User: The target is a DOMON-like domain-containing protein from Chloroflexota, and the binder is a nanobody.

Target: MTKQTFSLVPFPATNLPDITVRGNISRQDNSVSLHYEVCGNIETIQFPESSITASRKDELWTATCFEFFLAIKDQPQYWEFNMSPSGDWNVFVMDAYRRVGFRAETKISRLPFDFKKHSHEYSLDVLANLNPIIPADRNIQIGIAAIVQSTDGQETYWALAHPAQQADFHLQEGFIITL

Starting design: QVQLVESGGGLVQAGGSLRLSCAASGRSFYVNVFGWFRQAPGKEREIVGAIIESLDSTYYADSVRGRVTISRDYAQNTVYLQMNSLKPEDTAVYYCAADYYVKDDEYTRASAYKYWGQGTQVTVSS

This is the structural model for those sequences.
């Protein structure tokens, strides 16, 4: 599949950090390759420190966290992938919107990704093998998001789209990329 | 951070009704359980009822069963507590609470919830 580029839009807030969050996504051999770039005044962003041993962890969204969501087109079941700058991760499955049936997706046992600091940006590259959960011949809808915590403790919510009056990454109307 | 803000409290005569609101924001879309608690003067905080999203179910304490309804407005990201047939014994500060996950048998305990609103006073006069 050809790479699709994106820019994340912040949900309106009073003190938005002066950054951009953009990237690209593609699907090949039933694996998703997703790249994020965070550019701008990145010194104002709090990034979790690297864990000594990266592992599956809950509640990674309580700090700066990169996320993507996927569902088979027109199905209510969906998955949430969480990638922390610390190297920690998790994958959850929900049977429907509002986290119905919420639980860890144990069919995914590894989530390879790298978080790197460069001279003018941070990047995150994740490779997610979907074979355990998604048939290769099914189209999927993708939501892409990030929670960005500033050094002053403020949090802002970045996504492909914000279809509701509140920030809500779980709304499938926001899964606007097809792969 | 999950922010919770209660409203709708006030003075009401016995037999009356009130609807309390709990507006949620921040990381509220990660919340799995919303609980309504109350604390009367000189008493410990007690559960009134809860919504448990992962179980698609609601719970009501025996002391209020049949007189209260908990509901959620997903568009406004608000949880409501509708209280009917109010009694003077219902006089308390009412709190909205939330957490990302609570074990099945712990959602009635206040200590299981990380996020709390400021509370709203309900006074039921005879």
């Amino acid at each position: 599949m050809t790479k699709q580029t994106f820019s994340l839009v912040p949900f309106p807030a009073t003190n938005l950090p002066d950054i951009t969050v953009r990237g690209n996504i593609s699907r090949q051999d039933n694996s998703v390759s997703l790249h994020y770039e965070v550019c701008g005044n990145i010194e104002t962003i709090q990034f979790p420190e690297s864990s000594i041993t990266a592992s599956r962890k809950d509640e990674l969204w309580t700090a700066t966290c990169f996320e993507f969501f996927l569902a088979i087109k027109d199905q209510p079941q969906y998955w949430e992938f969480n990638m922390s700058p610390s190297g920690d991760w998790n994958v959850f499955v929900m049977d429907a919107y509002r986290r119905v049936g919420f639980r860890a997706e144990t069919k995914i046992s590894r989530l390879p990704f790298d978080f790197k600091k460069h001279s003018h940006e941070y990047s995150l590259d994740v490779l997610a093998n979907l074979n355990p959960i998604i048939p290769a011949d099914r189209n999927i809808q993708i939501g892409i998001a990030a929670i960005v915590q500033s050094t002053d403790g403020q949090e802002t919510y970045w996504a492909l789209a914000h279809p509701a009056q509140q920030a809500d990454f779980h709304l499938q109307e926001g899964f606007i990329i097809t792969l | 951070q999950v922010q919770l803000v209660e409203s709708g409290g006030g003075l009401v005569q016995a037999g009356g009704s009130l609807r309390l609101s709990c507006a949620a924001s921040g990381r509220s879309f990660y919340v799995n359980v919303f609980g309504w608690f109350r604390q009367a003067p000189g008493k410990e905080r007690e559960i009134v009822g809860a919504i448990i999203e992962s179980l698609d179910s609601t719970y009501y304490a025996d002391s209020v069963r049949g007189r209260v309804t908990i509901s959620r407005d997903y568009a406004q990201n608000t949880v409501y507590l509708q209280m009917n047939s109010l009694k003077p014994e219902d006089t308390a500060v009412y709190y909205c609470a939330a957490d990302y996950y609570v074990k099945d048998d712990e959602y009635t305990r206040a200590s299981a919830y990380k996020y709390w609103g400021q509370g709203t006073q309900v006074t039921v006069s005879s």

How does this design sit?

Reply: Every structure and outcome here is a prediction, with no measured affinity behind it. Numbering runs sequentially along each chain, not by an antibody scheme.

In the binder's CDR1 loop, Arg27 and Tyr30 lie against target Trp61 and Ile147, while Phe29 rests on the target loop spanning Ala167 to Phe169. In CDR3, Tyr100 meets target Glu59 and Trp61. Binder Lys114 forms a salt bridge with that glutamate, and binder Asp99 brings a like charge near it.

User: What does binder Phe29→Ile do?

Reply: The phenyl ring touches target Ala167, Asp168 and Phe169. Predicted affinity falls, so the starting design remains the baseline, the best design so far. No reliable pose emerges, but a branched chain may fit this loop less well than a flat ring.

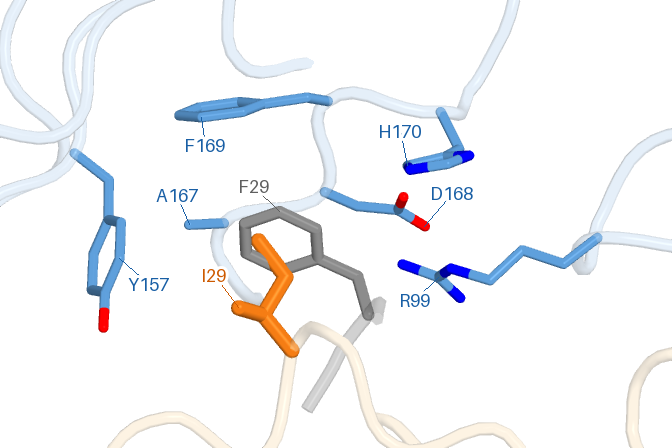
Phe29→Ile near target Ala167, Asp168 and Phe169, with the old side chain gray, the new one orange and target residues blue. These views use one predicted model apiece and draw its polar contacts as dashes; the discussion ignores those that don't recur across predictions.

User: And Arg27→Asn?

Reply: Arg27 hydrogen-bonds to the backbone of target Trp61 and Thr62, pairs with Glu155, and leans on Ile147 and Tyr157. Predicted affinity rises sharply, and Asn27 enters the baseline. It hydrogen-bonds to the target's Trp61 backbone and Glu155, and through its own backbone to Tyr157. Binder Phe29 also gains contact with target Arg98. The shorter side chain may let CDR1 settle better, outweighing the lost salt bridge.

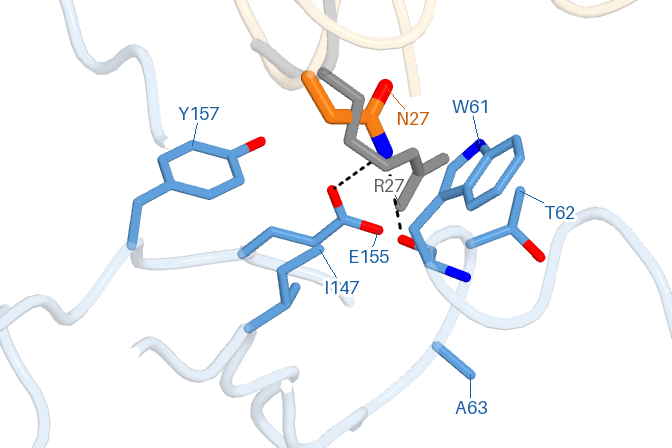
Arg27→Asn among target Trp61, Thr62, Glu155 and Tyr157.

User: What about Tyr101→Ser in CDR3?

Reply: Tyr101 has no consistent target contact. Predicted affinity rises, and the substitution is kept. Serine only grazes target Glu59, so the contacts leave the gain unexplained.

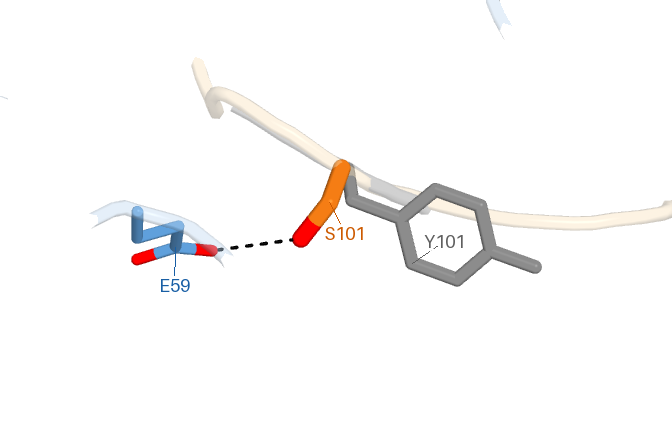
Tyr101→Ser beside target Glu59.

User: How does Ser54→Tyr fare?

Reply: This CDR2 serine shares a backbone-to-backbone hydrogen bond with target Gly101. Predicted affinity falls steeply. That bond survives, and binder Asn32 now rests on target Arg99, but binder Val31 loses its backbone bond to that arginine and binder Phe29 leaves target Arg98. The added bulk may displace CDR1.

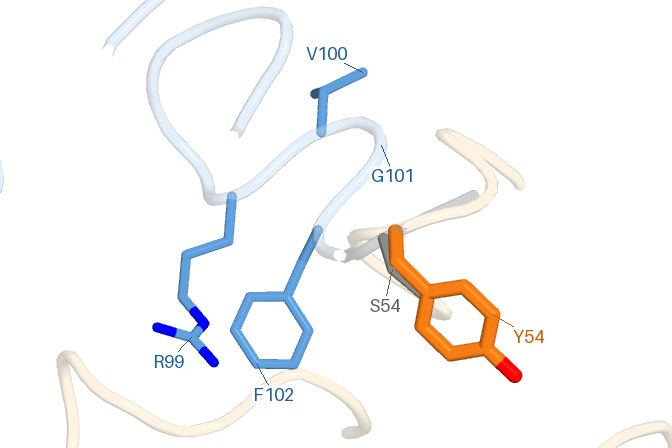
Ser54→Tyr along target Arg99 to Phe102.

User: And its neighbor, Glu53→Asp?

Reply: Glu53 only brushes target Arg98, Arg99 and Val100. Predicted affinity holds about level, and the baseline keeps glutamate. Aspartate is equally peripheral, which may explain the tolerance, although binder Phe29 and Asp56 lose touch with target Arg98 and Val100, respectively.

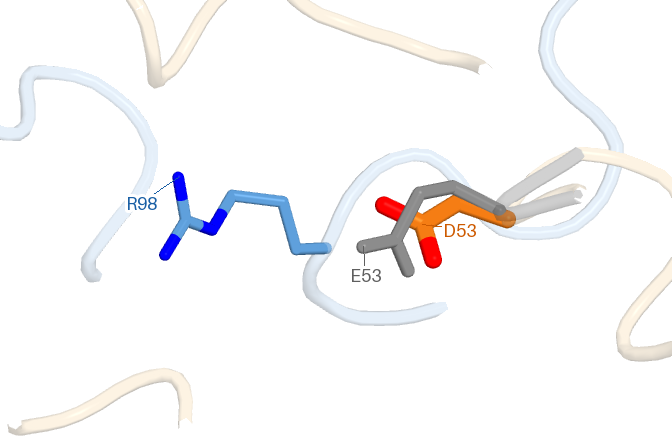
Glu53→Asp near target Arg98.

User: What happens with Ser54→Leu?

Reply: This replaces the same serine, bonded through its backbone to target Gly101. There is a large fall in predicted affinity, and the binder cannot be placed with confidence. As with tyrosine, crowding is a plausible cause.

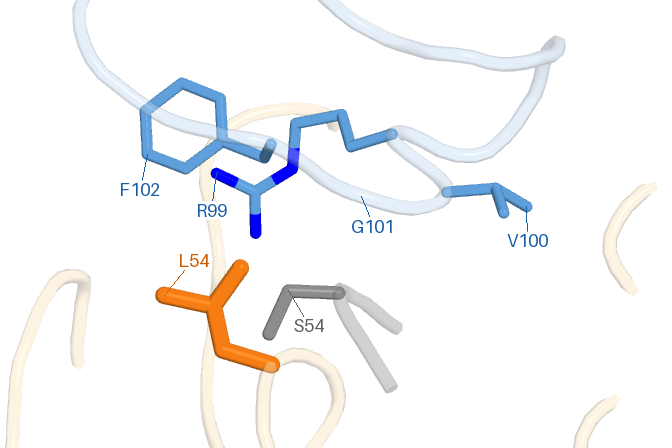
Ser54→Leu beside target Val100, Gly101 and Phe102.

User: What about Ser28→Arg in CDR1?

Reply: Ser28 makes only glancing contact with target Arg98. Predicted affinity falls heavily. The new arginine hydrogen-bonds to target Gln166 and the Ala167 backbone, but puts a positive charge beside Arg98. Binder Phe29, Val31 and Asp56 all lose contacts along target Arg98 to Val100, suggesting that repulsion disturbs the fit to this loop.

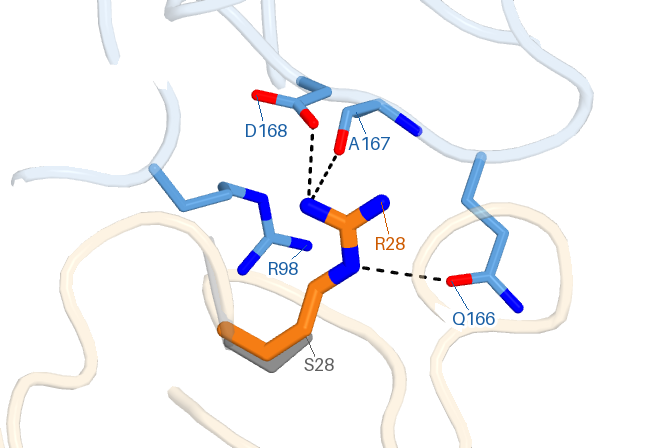
Ser28→Arg with target Arg98, Gln166 and Ala167.

User: And Tyr100→His?

Reply: In the baseline, Tyr100 lies across target Glu59, Trp61 and Thr62. This step brings a marked fall in predicted affinity. Histidine no longer reaches Thr62, and binder Tyr30 trades target Ile147 for contact and a hydrogen bond with Glu80. The smaller, more polar ring probably covers the patch less well.

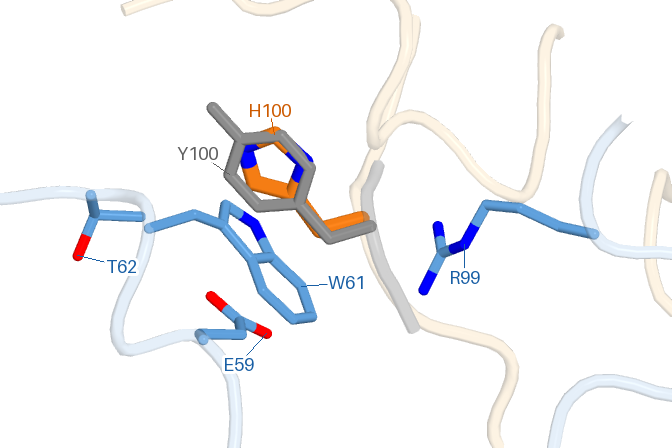
Tyr100→His against target Glu59, Trp61 and Thr62.

User: What do Phe29→Tyr and Asn32→Asp do together?

Reply: Phe29 now nestles among target Arg98, Tyr157 and Ala167 to Phe169, while Asn32 skims target Arg99. Predicted affinity falls far below the baseline. Tyr29 gains target His170 but loses Tyr157, and Asp32 has no lasting contact. Binder Tyr30 again shifts from target Ile147 to Glu80, and binder Val31 and Asp56 lose their links to target Arg99 and Val100. The added hydroxyl may fit poorly, but neither substitution can be blamed alone.

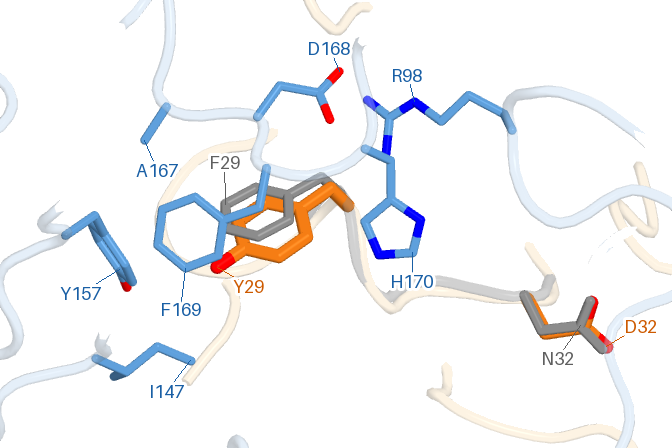
Phe29→Tyr and Asn32→Asp with target Arg98, Tyr157 and His170.

User: And Phe29→Asp?

Reply: This removes the ring that touches target Arg98, Tyr157 and Ala167 to Phe169. Predicted affinity falls sharply, with no dependable pose. Aspartate offers little nonpolar surface and may be repelled by target Asp168.

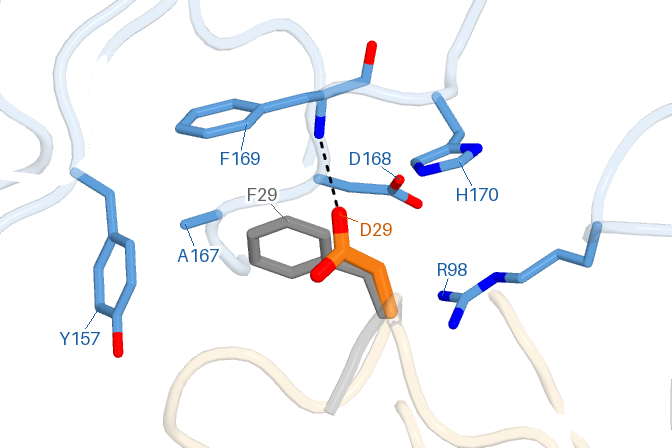
Phe29→Asp near target Tyr157, Asp168 and Phe169.

User: How about Tyr30→Trp?

Reply: Tyr30 sits against target Trp61 and Ile147, hydrogen-bonding to Glu67 and, through its backbone, to Arg99. Predicted affinity falls a long way. The binding arrangement is uncertain, though the larger indole may not fit or preserve the bond to Glu67.

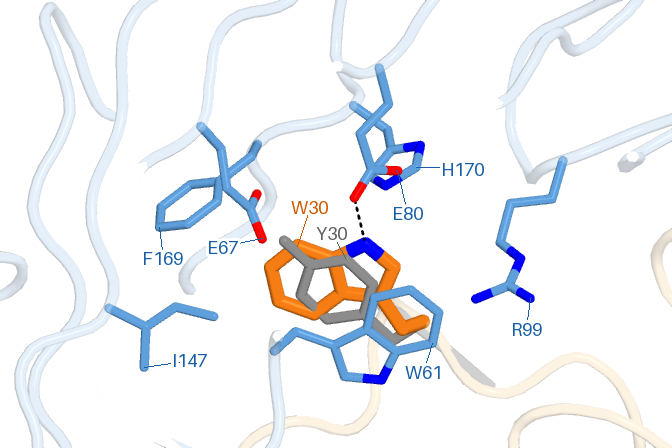
Tyr30→Trp among target Trp61, Glu67, Glu80 and Ile147.

User: What does Phe29→Ile do on the current baseline?

Reply: Here the ring touches target Arg98 and Tyr157 as well as its original loop. The fall in predicted affinity is large this time. Isoleucine reaches only target Asp168 and Phe169, while binder Asp56 and Tyr74 part from target Val100 and Tyr97. Hydrophobicity alone seems insufficient without the ring's shape.

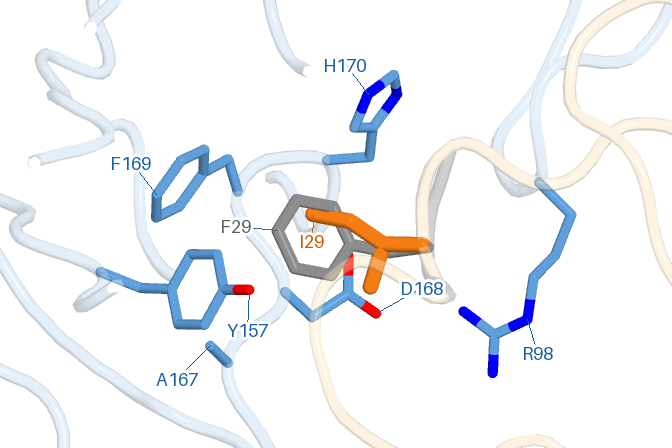
Phe29→Ile with target Arg98, Tyr157, Asp168 and Phe169.

User: And Gly26→Thr with Phe29→Trp?

Reply: Gly26 lightly touches target Tyr157, and Phe29 fills the space bounded by target Arg98, Tyr157 and Ala167 to Phe169. Predicted affinity falls steeply, leaving no trustworthy pose. Tryptophan may be too large, or threonine may restrict the backbone; this step cannot separate them.

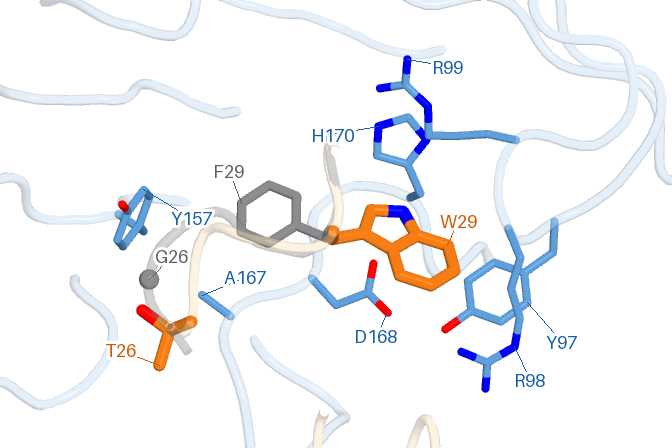
Gly26→Thr and Phe29→Trp near target Arg98, Tyr157 and Asp168.

User: What about Tyr100→Asn?

Reply: The tyrosine covers target Glu59, Trp61 and Thr62. Without it, predicted affinity falls greatly, and the new contacts cannot be assigned reliably. Together with the histidine result, this suggests the patch favors a broad aromatic side chain.

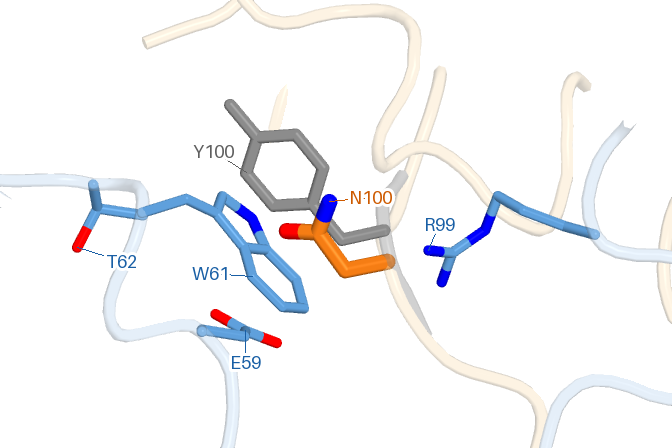
Tyr100→Asn beside target Glu59, Trp61 and Thr62.

User: How do Tyr30→Lys and Lys114→Arg fare together?

Reply: Tyr30 touches target Trp61 and Ile147 and bonds to Glu67 and Arg99, while Lys114 pairs with target Glu59. Predicted affinity rises, and both substitutions join the baseline. Lys30 forms salt bridges with target Glu67 and Glu80, retaining the Trp61 contact and the backbone bond to Arg99. Arg114 keeps the bridge to target Glu59. Binder Gln1 also settles against target Glu155, and binder Phe29 against target His170. Lysine plausibly suits this acidic site, with its carbon chain along the tryptophan and its charge by the glutamates, but neither substitution is tested alone.

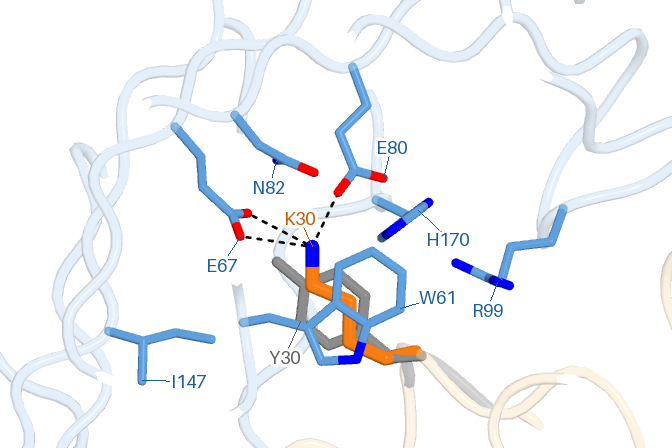
Tyr30→Lys among target Trp61, Glu67 and Glu80.

User: And Asn32→Lys with Ser54→Val?

Reply: Asn32 grazes target Arg99, while Ser54 bonds to the target's Gly101 backbone and now touches Phe102. Predicted affinity falls sharply. The new residues keep those contacts, but binder Asp56 trades target Val100 for a salt bridge with Arg98. That arginine loses its contact with binder Phe29 and its hydrogen bond with binder Asn77. Valine's bulk, lysine's charge near the target arginines, or both could be responsible.

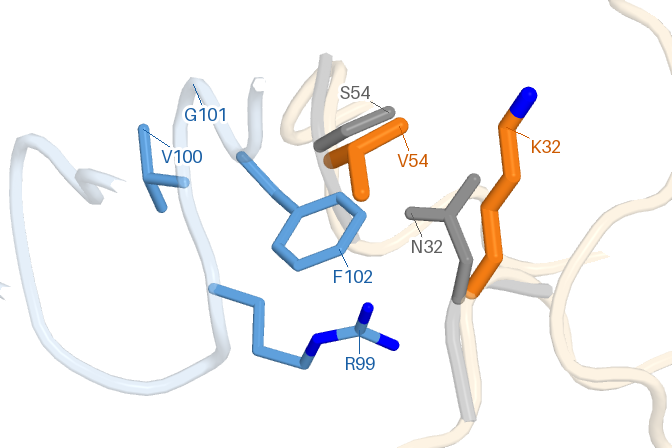
Asn32→Lys and Ser54→Val along target Arg99 to Phe102.

User: Which design comes out best overall?

Reply: The one carrying Arg27→Asn, Tyr30→Lys, Tyr101→Ser and Lys114→Arg. Its predicted affinity is far above the start's, and its interface is modelled with confidence.

Sequence: QVQLVESGGGLVQAGGSLRLSCAASGNSFKVNVFGWFRQAPGKEREIVGAIIESLDSTYYADSVRGRVTISRDYAQNTVYLQMNSLKPEDTAVYYCAADYSVKDDEYTRASAYRYWGQGTQVTVSS

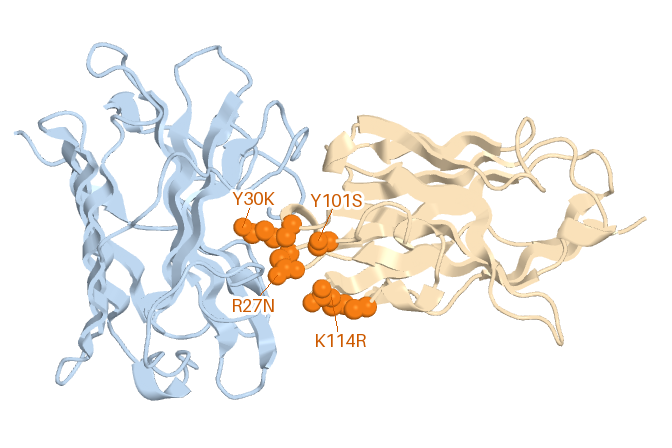
The final complex, with the target pale blue, the binder pale orange and side chains that differ from the start as orange spheres.

User: What does this target want from a binder?

Reply: The predictions favor an interface centered on CDR1. Binder position 27 suits a compact hydrogen-bonding asparagine by target Trp61 and Tyr157. Position 29 favors phenylalanine over every replacement tried, though tyrosine and tryptophan appear only alongside other substitutions. At position 30, a lysine reaching target Glu67 and Glu80 is favored, at least together with binder Arg114, which pairs with target Glu59.

Around that core, the predictions favor a small serine at binder position 54, against the target's Gly101 backbone, and a broad tyrosine ring at binder position 100, over target Glu59, Trp61 and Thr62. Serine is preferred to tyrosine at binder position 101, for unclear reasons.

They argue against extra bulk at binder position 54, tryptophan at 30, smaller polar residues at 100, and arginine at 28, beside target Arg98. New hydrogen bonds or salt bridges need not raise predicted affinity when existing contacts with the target's Arg98 to Val100 loop are lost.